Engineer: How does a nanobody grip a patch where greasy side chains and exposed backbone lie among both positive and negative charges? That is the problem posed by this DUF1653 domain-containing protein from Bacillaceae.

The target sequence is: MEGRIIVKRGEFYKHFKGNTYQVMGLALDSESKEVMVIYKSFKDEITWVRPYSEFTDVHPEHNVKRFKKVEVTE

The starting nanobody is: EVQLVESGGGVVQPGGSLRLSCAASGSTSNGIAEAWYRQAPGKQRELVALILPDGTTYSADSVKGRFTISRVNAKDTVYLQMNSLRPEDTALYYCYMEVAVGGRQLKYWGQGTLVTVSS

Predicted structure:
């Protein structure tokens, strides 16, 4: 329970370079079976994919969270 | 690193039930997903059931309504409850776990537990 980082469809995340994305969902890579995060840029509406482990990591070169969850009040 | 040990396999009559257990040990705090796969002789290994970080589950169509995956994080244990077993469910059942280590997704497999459904 503790220690799991949870990423859910609909959540907003800010990349350390400043852009904001919305998580569109999770998927499995059909070859590697790895869980992938599907996320969409607010800036240009491009949809991206990245491994769950990388989406949730501390960036190895910049030593900050690659993505930080943003609360959006509706 | 993670070690996975399956248990609960055996021989059961058609229509019977079994509960498989997968005990995880080692560095499990950054778990991402757990799953059960199975492989019958001469067939490719197939996904049976999946549980995601938020507890969302999926099952293969062939077992939907009959098999249920669950996870008890406090015990580092994943289960597969198998009901209404059929001869075609006979297979070696493997536990699978993904763990985040830095930016990498490490994948672990158990050695498997045999389920035989036979009159």
């Amino acid at each position: 329970m503790e220690g799991r980082i949870i990423v859910k469809r609909g959540e907003f995340y800010k990349h350390f370079k400043g852009n904001t994305y919305q998580v569109m969902g999770l998927a499995l890579d059909s070859e590697s079976k790895e869980v992938m995060v599907i996320y969409k840029s607010f800036k240009d509406e491009i949809t991206w994919v990245r491994p769950y482990s990388e989406f949730t990591d501390v960036h190895p070169e910049h030593n900050v969270k690659r993505f930080k969850k943003v609360e959006v009040t509706e | 690193e993670v070690q996975l040990v399956e248990s609960g396999g055996g021989v059961v009559q058609p229509g019977g039930s079994l509960r498989l257990s997968c005990a995880a040990s080692g560095s499990t705090s950054n778990g991402i997903a757990e799953a059960w796969y199975r492989q019958a002789p001469g067939k490719q290994r197939e996904l049976v059931a999946l549980i995601l970080p938020d507890g969302t589950t999926y099952s293969a169509d062939s077992v939907k309504g009959r098999f249920t995956i669950s996870r008890v994080n406090a015990k580092d244990t994943v289960y597969l409850q198998m009901n209404s077993l059929r001869p075609e469910d006979t297979a070696l059942y493997y536990c699978y776990m993904e763990v985040a280590v830095g930016g990498r997704q490490l994948k672990y497999w158990g050695q498997g537990t045999l389920v035989t459904v036979s009159s």

Analyst: It has to cover the nonpolar surface while finding partners for any polar groups it buries. All structures and outcomes here are model predictions, untested by experiment. Numbering runs sequentially along each chain and follows no antibody scheme.

At the start, the binder's CDR1 meets target Arg4, and its Ile32 rests against target Val35, Tyr52 and Ser53. CDR2 touches target Leu28 and Tyr52, while CDR3 hydrogen-bonds to target Ser32, Val35, Tyr52 and Ser53.

Engineer: Each round makes replacements in the binder, starting from the running best. What does p.Ser29Asp do in CDR1?

Analyst: The score is essentially unchanged, so the starting design stays. Binder Ser29 only grazes target Glu2, Gly3 and Arg4, and aspartate grazes just Gly3. Such a peripheral position probably has little to gain or lose.

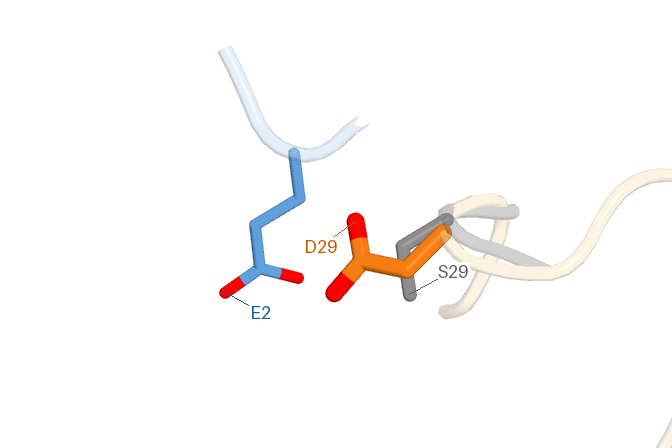
The replacement p.Ser29Asp near target Glu2, with the old side chain gray, the new one orange and target residues blue. In every panel, a dashed line is a polar contact in that particular model; some don't hold up in repeat predictions, and the text doesn't count them.

Engineer: What about p.Glu98Asn, p.Ala100Pro and p.Gly103Trp in CDR3?

Analyst: That combination underperforms in silico. Originally, binder Glu98 lies against target Glu34 and bonds to the Val35 backbone, while binder Ala100 and Gly103 engage target Ser53. The variant has no reliable pose. Proline and tryptophan could distort the loop, but the replacements cannot be judged separately.

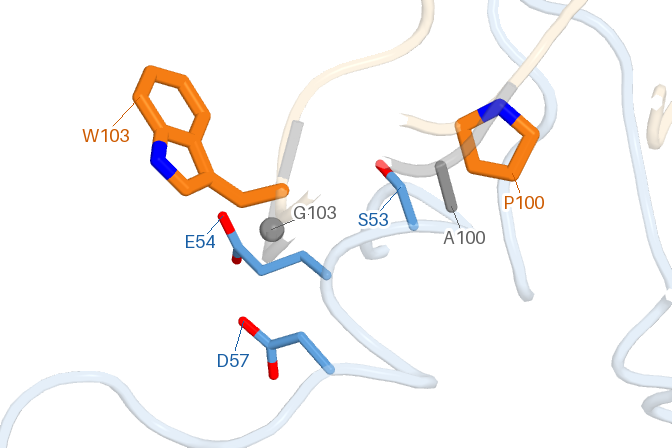
The replacements p.Gly103Trp and p.Ala100Pro with target Ser53, Glu54 and Asp57.

Engineer: And p.Leu52Arg in CDR2 with p.Gly102Tyr in CDR3?

Analyst: Predicted affinity is far lower. Binder Leu52 brushes target Leu26 and Val35, and binder Gly102 brushes target Ser53 and Asp57. With no dependable placement for the variant, I can only infer that charge beside a greasy patch, or the loss of a flexible glycine, is costly.

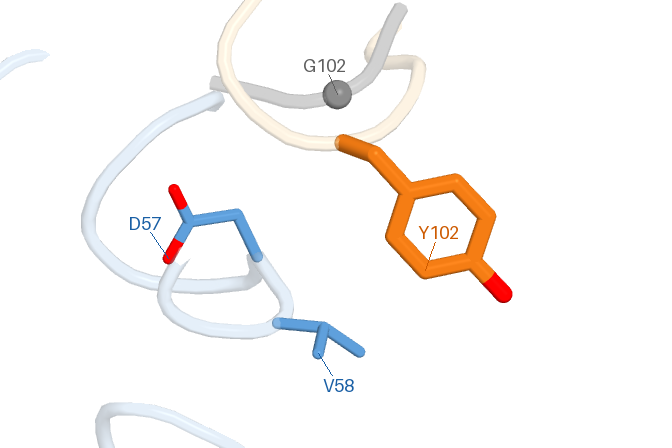
The replacement p.Gly102Tyr with target Asp57 and Val58.

Engineer: How do p.Pro53Tyr and p.Arg104Thr fare?

Analyst: They are far inferior by the score. Binder Pro53 sits against target Tyr52, and binder Arg104 bonds through its backbone to target Ser53. The variant's position is uncertain. Threonine retains those backbone atoms, so the bulky tyrosine is a plausible but unproven cause.

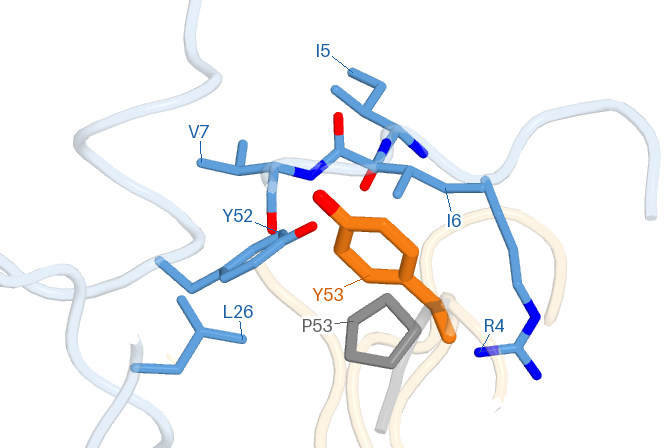
The replacement p.Pro53Tyr, laid onto the earlier pose, with target Arg4, Ile6, Leu26 and Tyr52.

Engineer: What happens with p.Gly31Tyr alone?

Analyst: It underperforms badly in silico. The backbone of binder Gly31 hydrogen-bonds to target Arg4, and with tyrosine no convincing complex emerges. This stretch of CDR1 may lack room for a ring, or need a backbone shape that glycine adopts most easily.

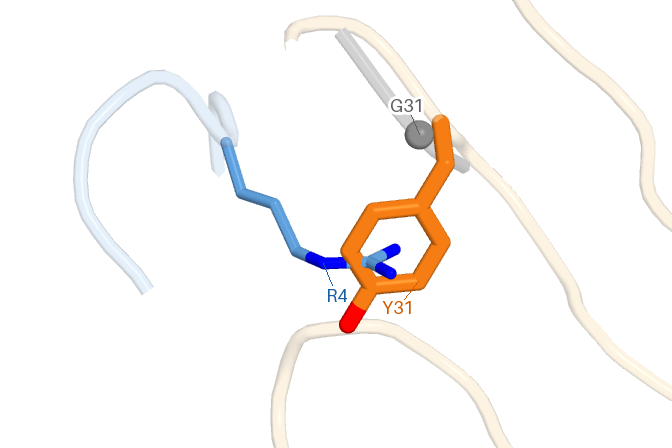
The replacement p.Gly31Tyr, laid onto the earlier pose, beside target Arg4.

Engineer: And p.Gln105Thr in CDR3?

Analyst: Predicted affinity is higher, and this becomes the running best. Binder Gln105 reaches the backbone of target Val35, Tyr52 and Ser53. Threonine gives up those bonds but keeps other hydrogen bonds to Ser53 and still lies against target Glu34. A shorter polar side chain may fit with less strain, though the contacts alone do not explain the gain.

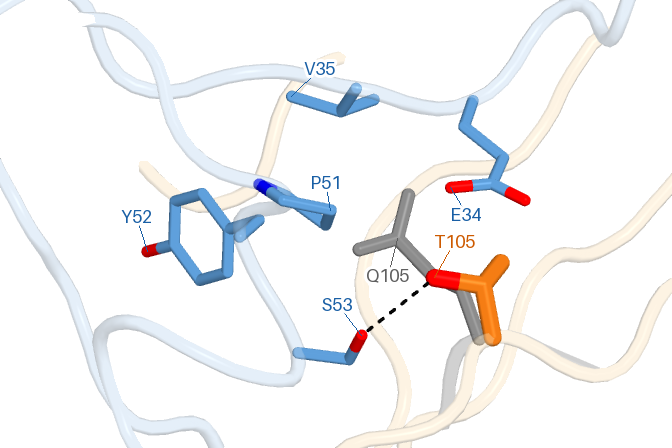
The replacement p.Gln105Thr with target Glu34, Val35, Tyr52 and Ser53.

Engineer: With Thr105 in place, what do p.Gly31Arg and p.Gly103Gln do?

Analyst: By the score, the pair is far inferior. These binder glycines make backbone hydrogen bonds to target Arg4 and Ser53 respectively, and the variant cannot be placed with confidence. Arginine at 31 would bring both bulk and like charge toward target Arg4.

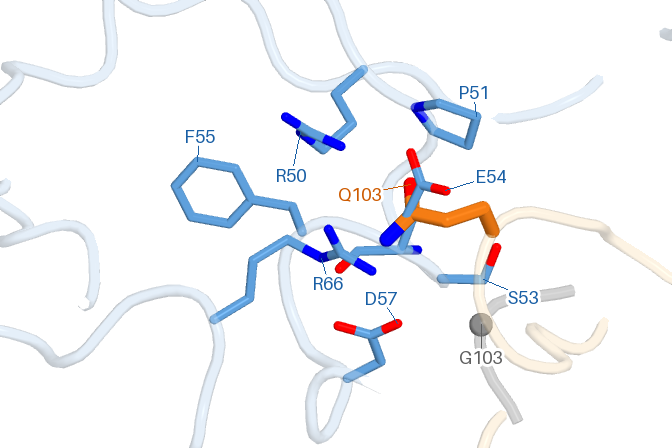
The replacement p.Gly103Gln, laid onto the earlier pose, with target Ser53, Glu54, Asp57 and Arg66.

Engineer: What about p.Gly103Gln by itself?

Analyst: It underperforms in silico, though less than the pair, which suggests Arg31 adds its own penalty. Glutamine keeps the bond to target Ser53 and adds contact with target Glu54 and Asp57. Elsewhere CDR2 gains packing, but binder Ile32 loses target Arg4 and Ser53, and binder Tyr37 loses target Lys33. The local gain seems to unsettle the wider fit.

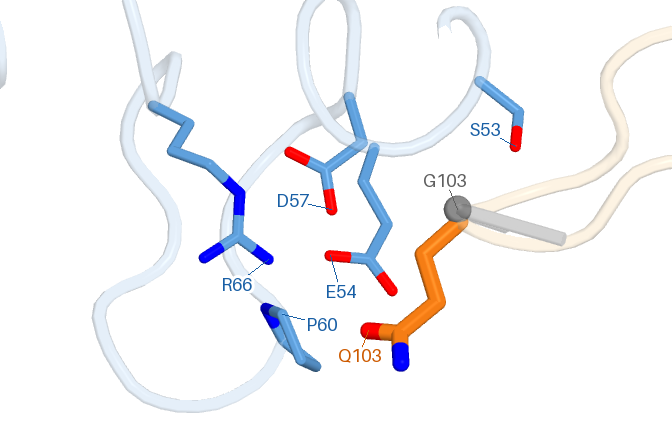
The replacement p.Gly103Gln with target Ser53, Glu54, Asp57 and Arg66.

Engineer: How about p.Glu98Ile with p.Thr105Asp?

Analyst: Predicted affinity falls sharply. Both original binder residues lie against target Glu34, with Glu98 bonding to the target's Val35 backbone and Thr105 to its Ser53. No trustworthy pose remains. Isoleucine's side chain cannot hydrogen-bond, and aspartate would place an acid beside an acid, so either could contribute.

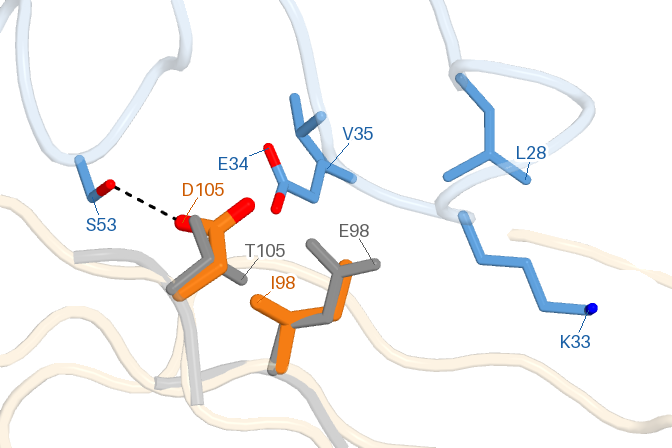
The replacements p.Thr105Asp and p.Glu98Ile with target Lys33, Glu34, Val35 and Ser53.

Engineer: And p.Glu34Val, p.Thr105Arg and p.Lys107Arg?

Analyst: This set is far inferior by the score. Binder Arg105 forms a salt bridge with target Glu34 but drops the bonds to target Ser53. Binder Val34 loses the salt bridge to target Arg4, and binder Arg107 lets go of the target's Ser32 backbone. The pose shifts, and the new ion pair apparently cannot repay those losses.

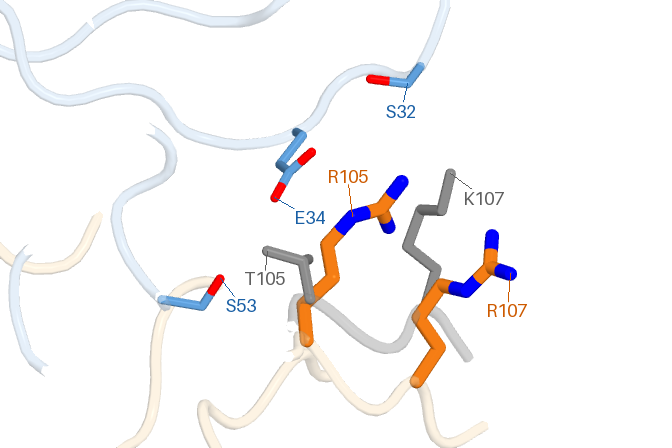
The replacements p.Thr105Arg and p.Lys107Arg with target Ser32, Glu34 and Ser53.

Engineer: What comes of p.Ser29His, p.Tyr96Gly and p.Thr105Ser?

Analyst: Together they outperform the running best in silico and take its place. Binder His29 skims the target's N-terminal segment, Gly96 gives up a faint touch on target Ser32 and Lys33, and Ser105 only brushes target Glu34 and Ser53. Binder Pro53 gains target Leu26, while binder residues 31 and 32 lose their backbone bonds to target Arg4, and binder Tyr37 leaves target Lys33. These contacts neither explain the gain nor single out a replacement.

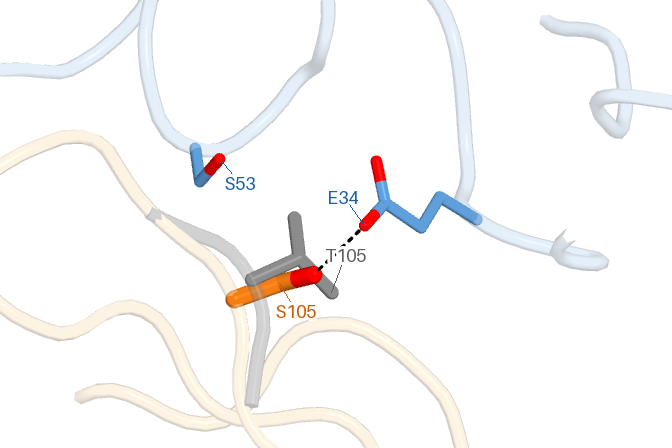
The replacement p.Thr105Ser with target Glu34 and Ser53.

Engineer: On that background, what do p.Ile32Thr, p.Pro53Lys and p.Asp54Glu give?

Analyst: Much lower predicted affinity. Binder Ile32 and Pro53 share target Val35 and Tyr52, and binder Pro53 and Asp54 rest on target Leu26. The variant finds no reliable pose, plausibly because polar and charged groups make a poor cover for this nonpolar patch.

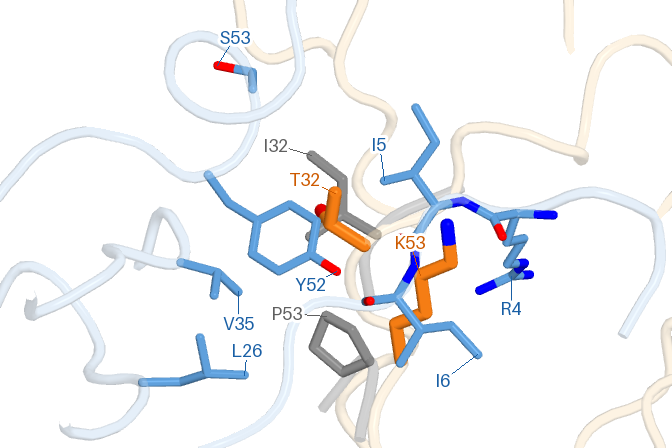
The replacements p.Pro53Lys and p.Ile32Thr, laid onto the earlier pose, with target Leu26, Val35, Tyr52 and Ser53.

Engineer: What about p.Thr28Ile, p.Ala33Val and p.Gly103Ser?

Analyst: They underperform by a wide margin in silico. Binder position 28 still only grazes target Arg4, while Val33 now presses on target Val35 and Ser103 adds hydrogen bonds to target Glu54 and Asp57. Binder Pro53 loses target Leu26, but the mostly richer contacts leave so large a drop unexplained.

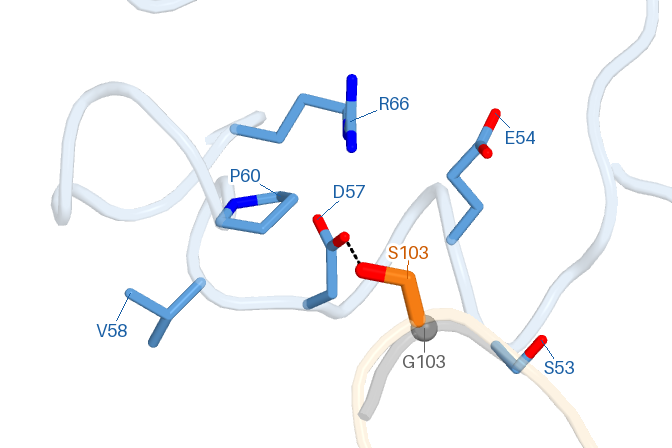
The replacement p.Gly103Ser with target Ser53, Glu54, Asp57 and Arg66.

Engineer: And p.Thr28His, p.Gly103Arg and p.Ser105Thr?

Analyst: The score ranks them far inferior. Binder His28 has no stable contact, whereas Thr105 bonds to target Glu34 and Ser53. Binder Arg103 makes a salt bridge with target Glu54 but approaches positively charged target Arg66. Repulsion may matter, although uncharged replacements at 103 also appear in losing designs, suggesting that glycine itself suits the loop.

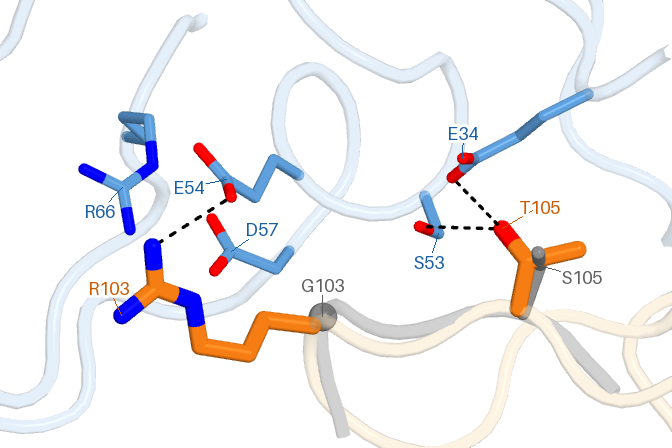
The replacements p.Gly103Arg and p.Ser105Thr with target Glu34, Ser53, Glu54 and Arg66.

Engineer: How do p.Pro53Leu and p.Ser105Gln compare?

Analyst: Predicted affinity is far lower. Binder Pro53 nestles among target Leu26, Val35 and Tyr52, and binder Ser105 lightly touches target Glu34 and Ser53. The variant has no dependable pose. Leucine is nonpolar but lacks proline's compact rigidity, while glutamine restores a side chain already bettered at 105.

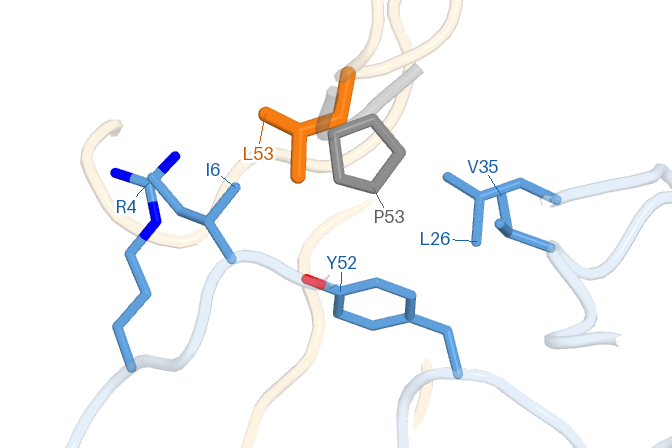
The replacement p.Pro53Leu with target Leu26, Val35 and Tyr52.

Engineer: What do p.His29Ser and p.Glu98Gln do?

Analyst: They are superior by the score and become the running best. Binder position 29 stays peripheral. Binder Gln98 bonds to the backbone of target Lys33 as well as Val35, and no longer lies against target Glu34. Binder Leu47 also gains target Lys33, and binder Ser105 makes a backbone bond to target Ser53. Exchanging an acid for an amide, which can donate hydrogen bonds, is a reasonable explanation, though that replacement is never isolated.

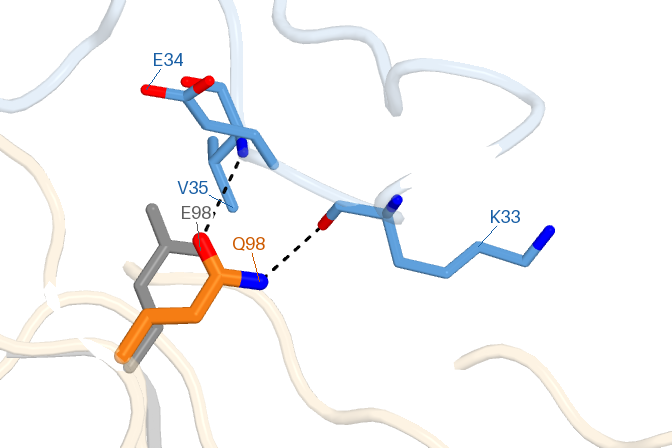
The replacement p.Glu98Gln with target Lys33, Glu34 and Val35.

Engineer: From there, what about p.Glu34Asp, p.Pro53Val and p.Ser105Gln?

Analyst: They underperform heavily in silico. Binder Asp34 keeps the salt bridge to target Arg4 but loses target Met1. Binder Val53 trades target Leu26 and Val35 for Arg4 and Ile6. Binder Gln105 reaches the target's Val35 backbone, but the backbone bond to target Ser53 goes. Binder Ile32 also leaves Ser53, so the damage may be spread across the interface.

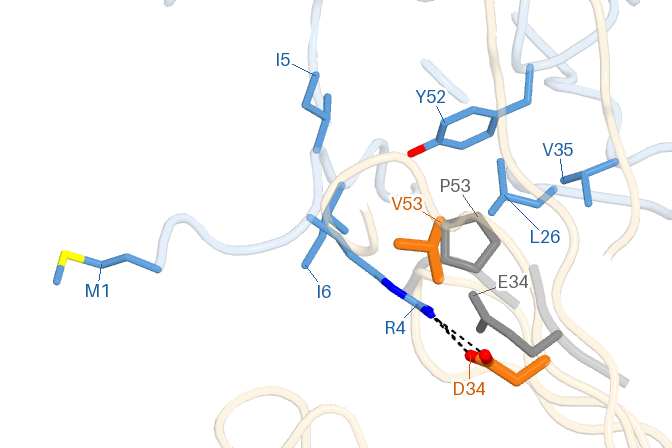
The replacements p.Pro53Val and p.Glu34Asp with target Met1, Arg4, Ile6, Leu26, Val35 and Tyr52.

Engineer: And p.Ile32Val with p.Lys107Arg?

Analyst: Predicted affinity is lower. Binder Val32 still touches target Val35 and Tyr52 but no longer Ser53, and binder Ser105 loses its bond to that serine too. Binder Arg107 preserves the bond to the target's Ser32 backbone. The smaller valine may underfill its space, though arginine could share the blame.

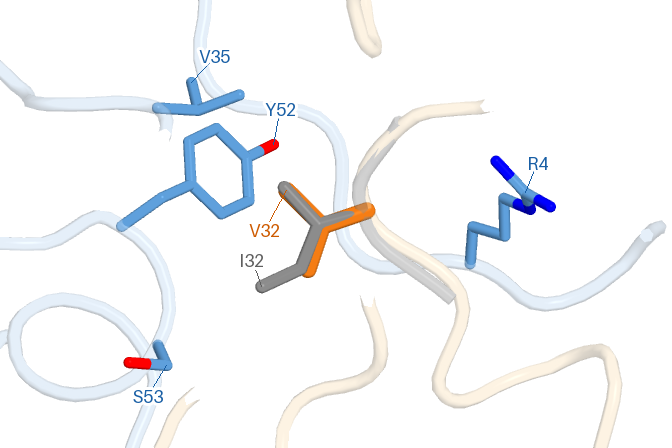
The replacement p.Ile32Val with target Val35, Tyr52 and Ser53.

Engineer: What happens with p.Gly31Trp and p.Leu50Asp?

Analyst: The pair is far inferior by the score. Binder Gly31 now only brushes target Arg4, and binder Leu50 lies against target Leu28. No convincing complex results. Tryptophan repeats the bulk seen with tyrosine at 31, and aspartate would put charge against a leucine.

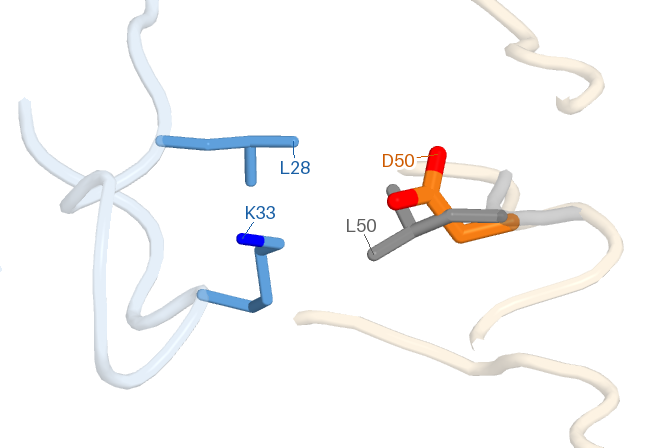
The replacement p.Leu50Asp, laid onto the earlier pose, with target Leu28 and Lys33.

Engineer: Which design comes out best overall?

Analyst: The one carrying p.Tyr96Gly, p.Glu98Gln and p.Gln105Ser relative to the start, with position 29 back to serine. It far outperforms the starting design in silico, and its interface is predicted with confidence.

Its sequence is: EVQLVESGGGVVQPGGSLRLSCAASGSTSNGIAEAWYRQAPGKQRELVALILPDGTTYSADSVKGRFTISRVNAKDTVYLQMNSLRPEDTALYYCGMQVAVGGRSLKYWGQGTLVTVSS

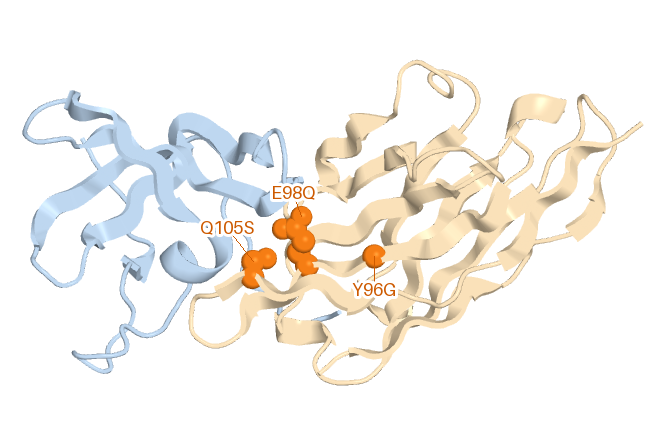
The whole final complex, with the target pale blue, the binder pale orange and side chains differing from the start as orange spheres.

Engineer: So what does this target want from a binder?

Analyst: The predictions favor a closely fitted nonpolar cover, with binder Ile32, Leu50, Leu52 and Pro53 over target Leu26, Leu28, Val35 and Tyr52. Beside it, they favor neutral polar groups in CDR3: an amide at 98 for the backbone of target Lys33 and Val35, and a small serine or threonine at 105 near target Glu34 and Ser53. The best model also pairs binder Glu34 with target Arg4 and binder Lys107 with the target's Ser32 backbone, while binder Thr28 and nearby framework residues surround target Met1.

They favor keeping glycine at binder positions 31 and 103, and disfavor charge on the nonpolar patch, loss of proline at 53, and long or charged side chains at 105. Many of these preferences rest on combined replacements, so they remain inferences. Extra contacts alone are a poor guide, since several variants add hydrogen bonds or salt bridges and still have lower predicted affinity.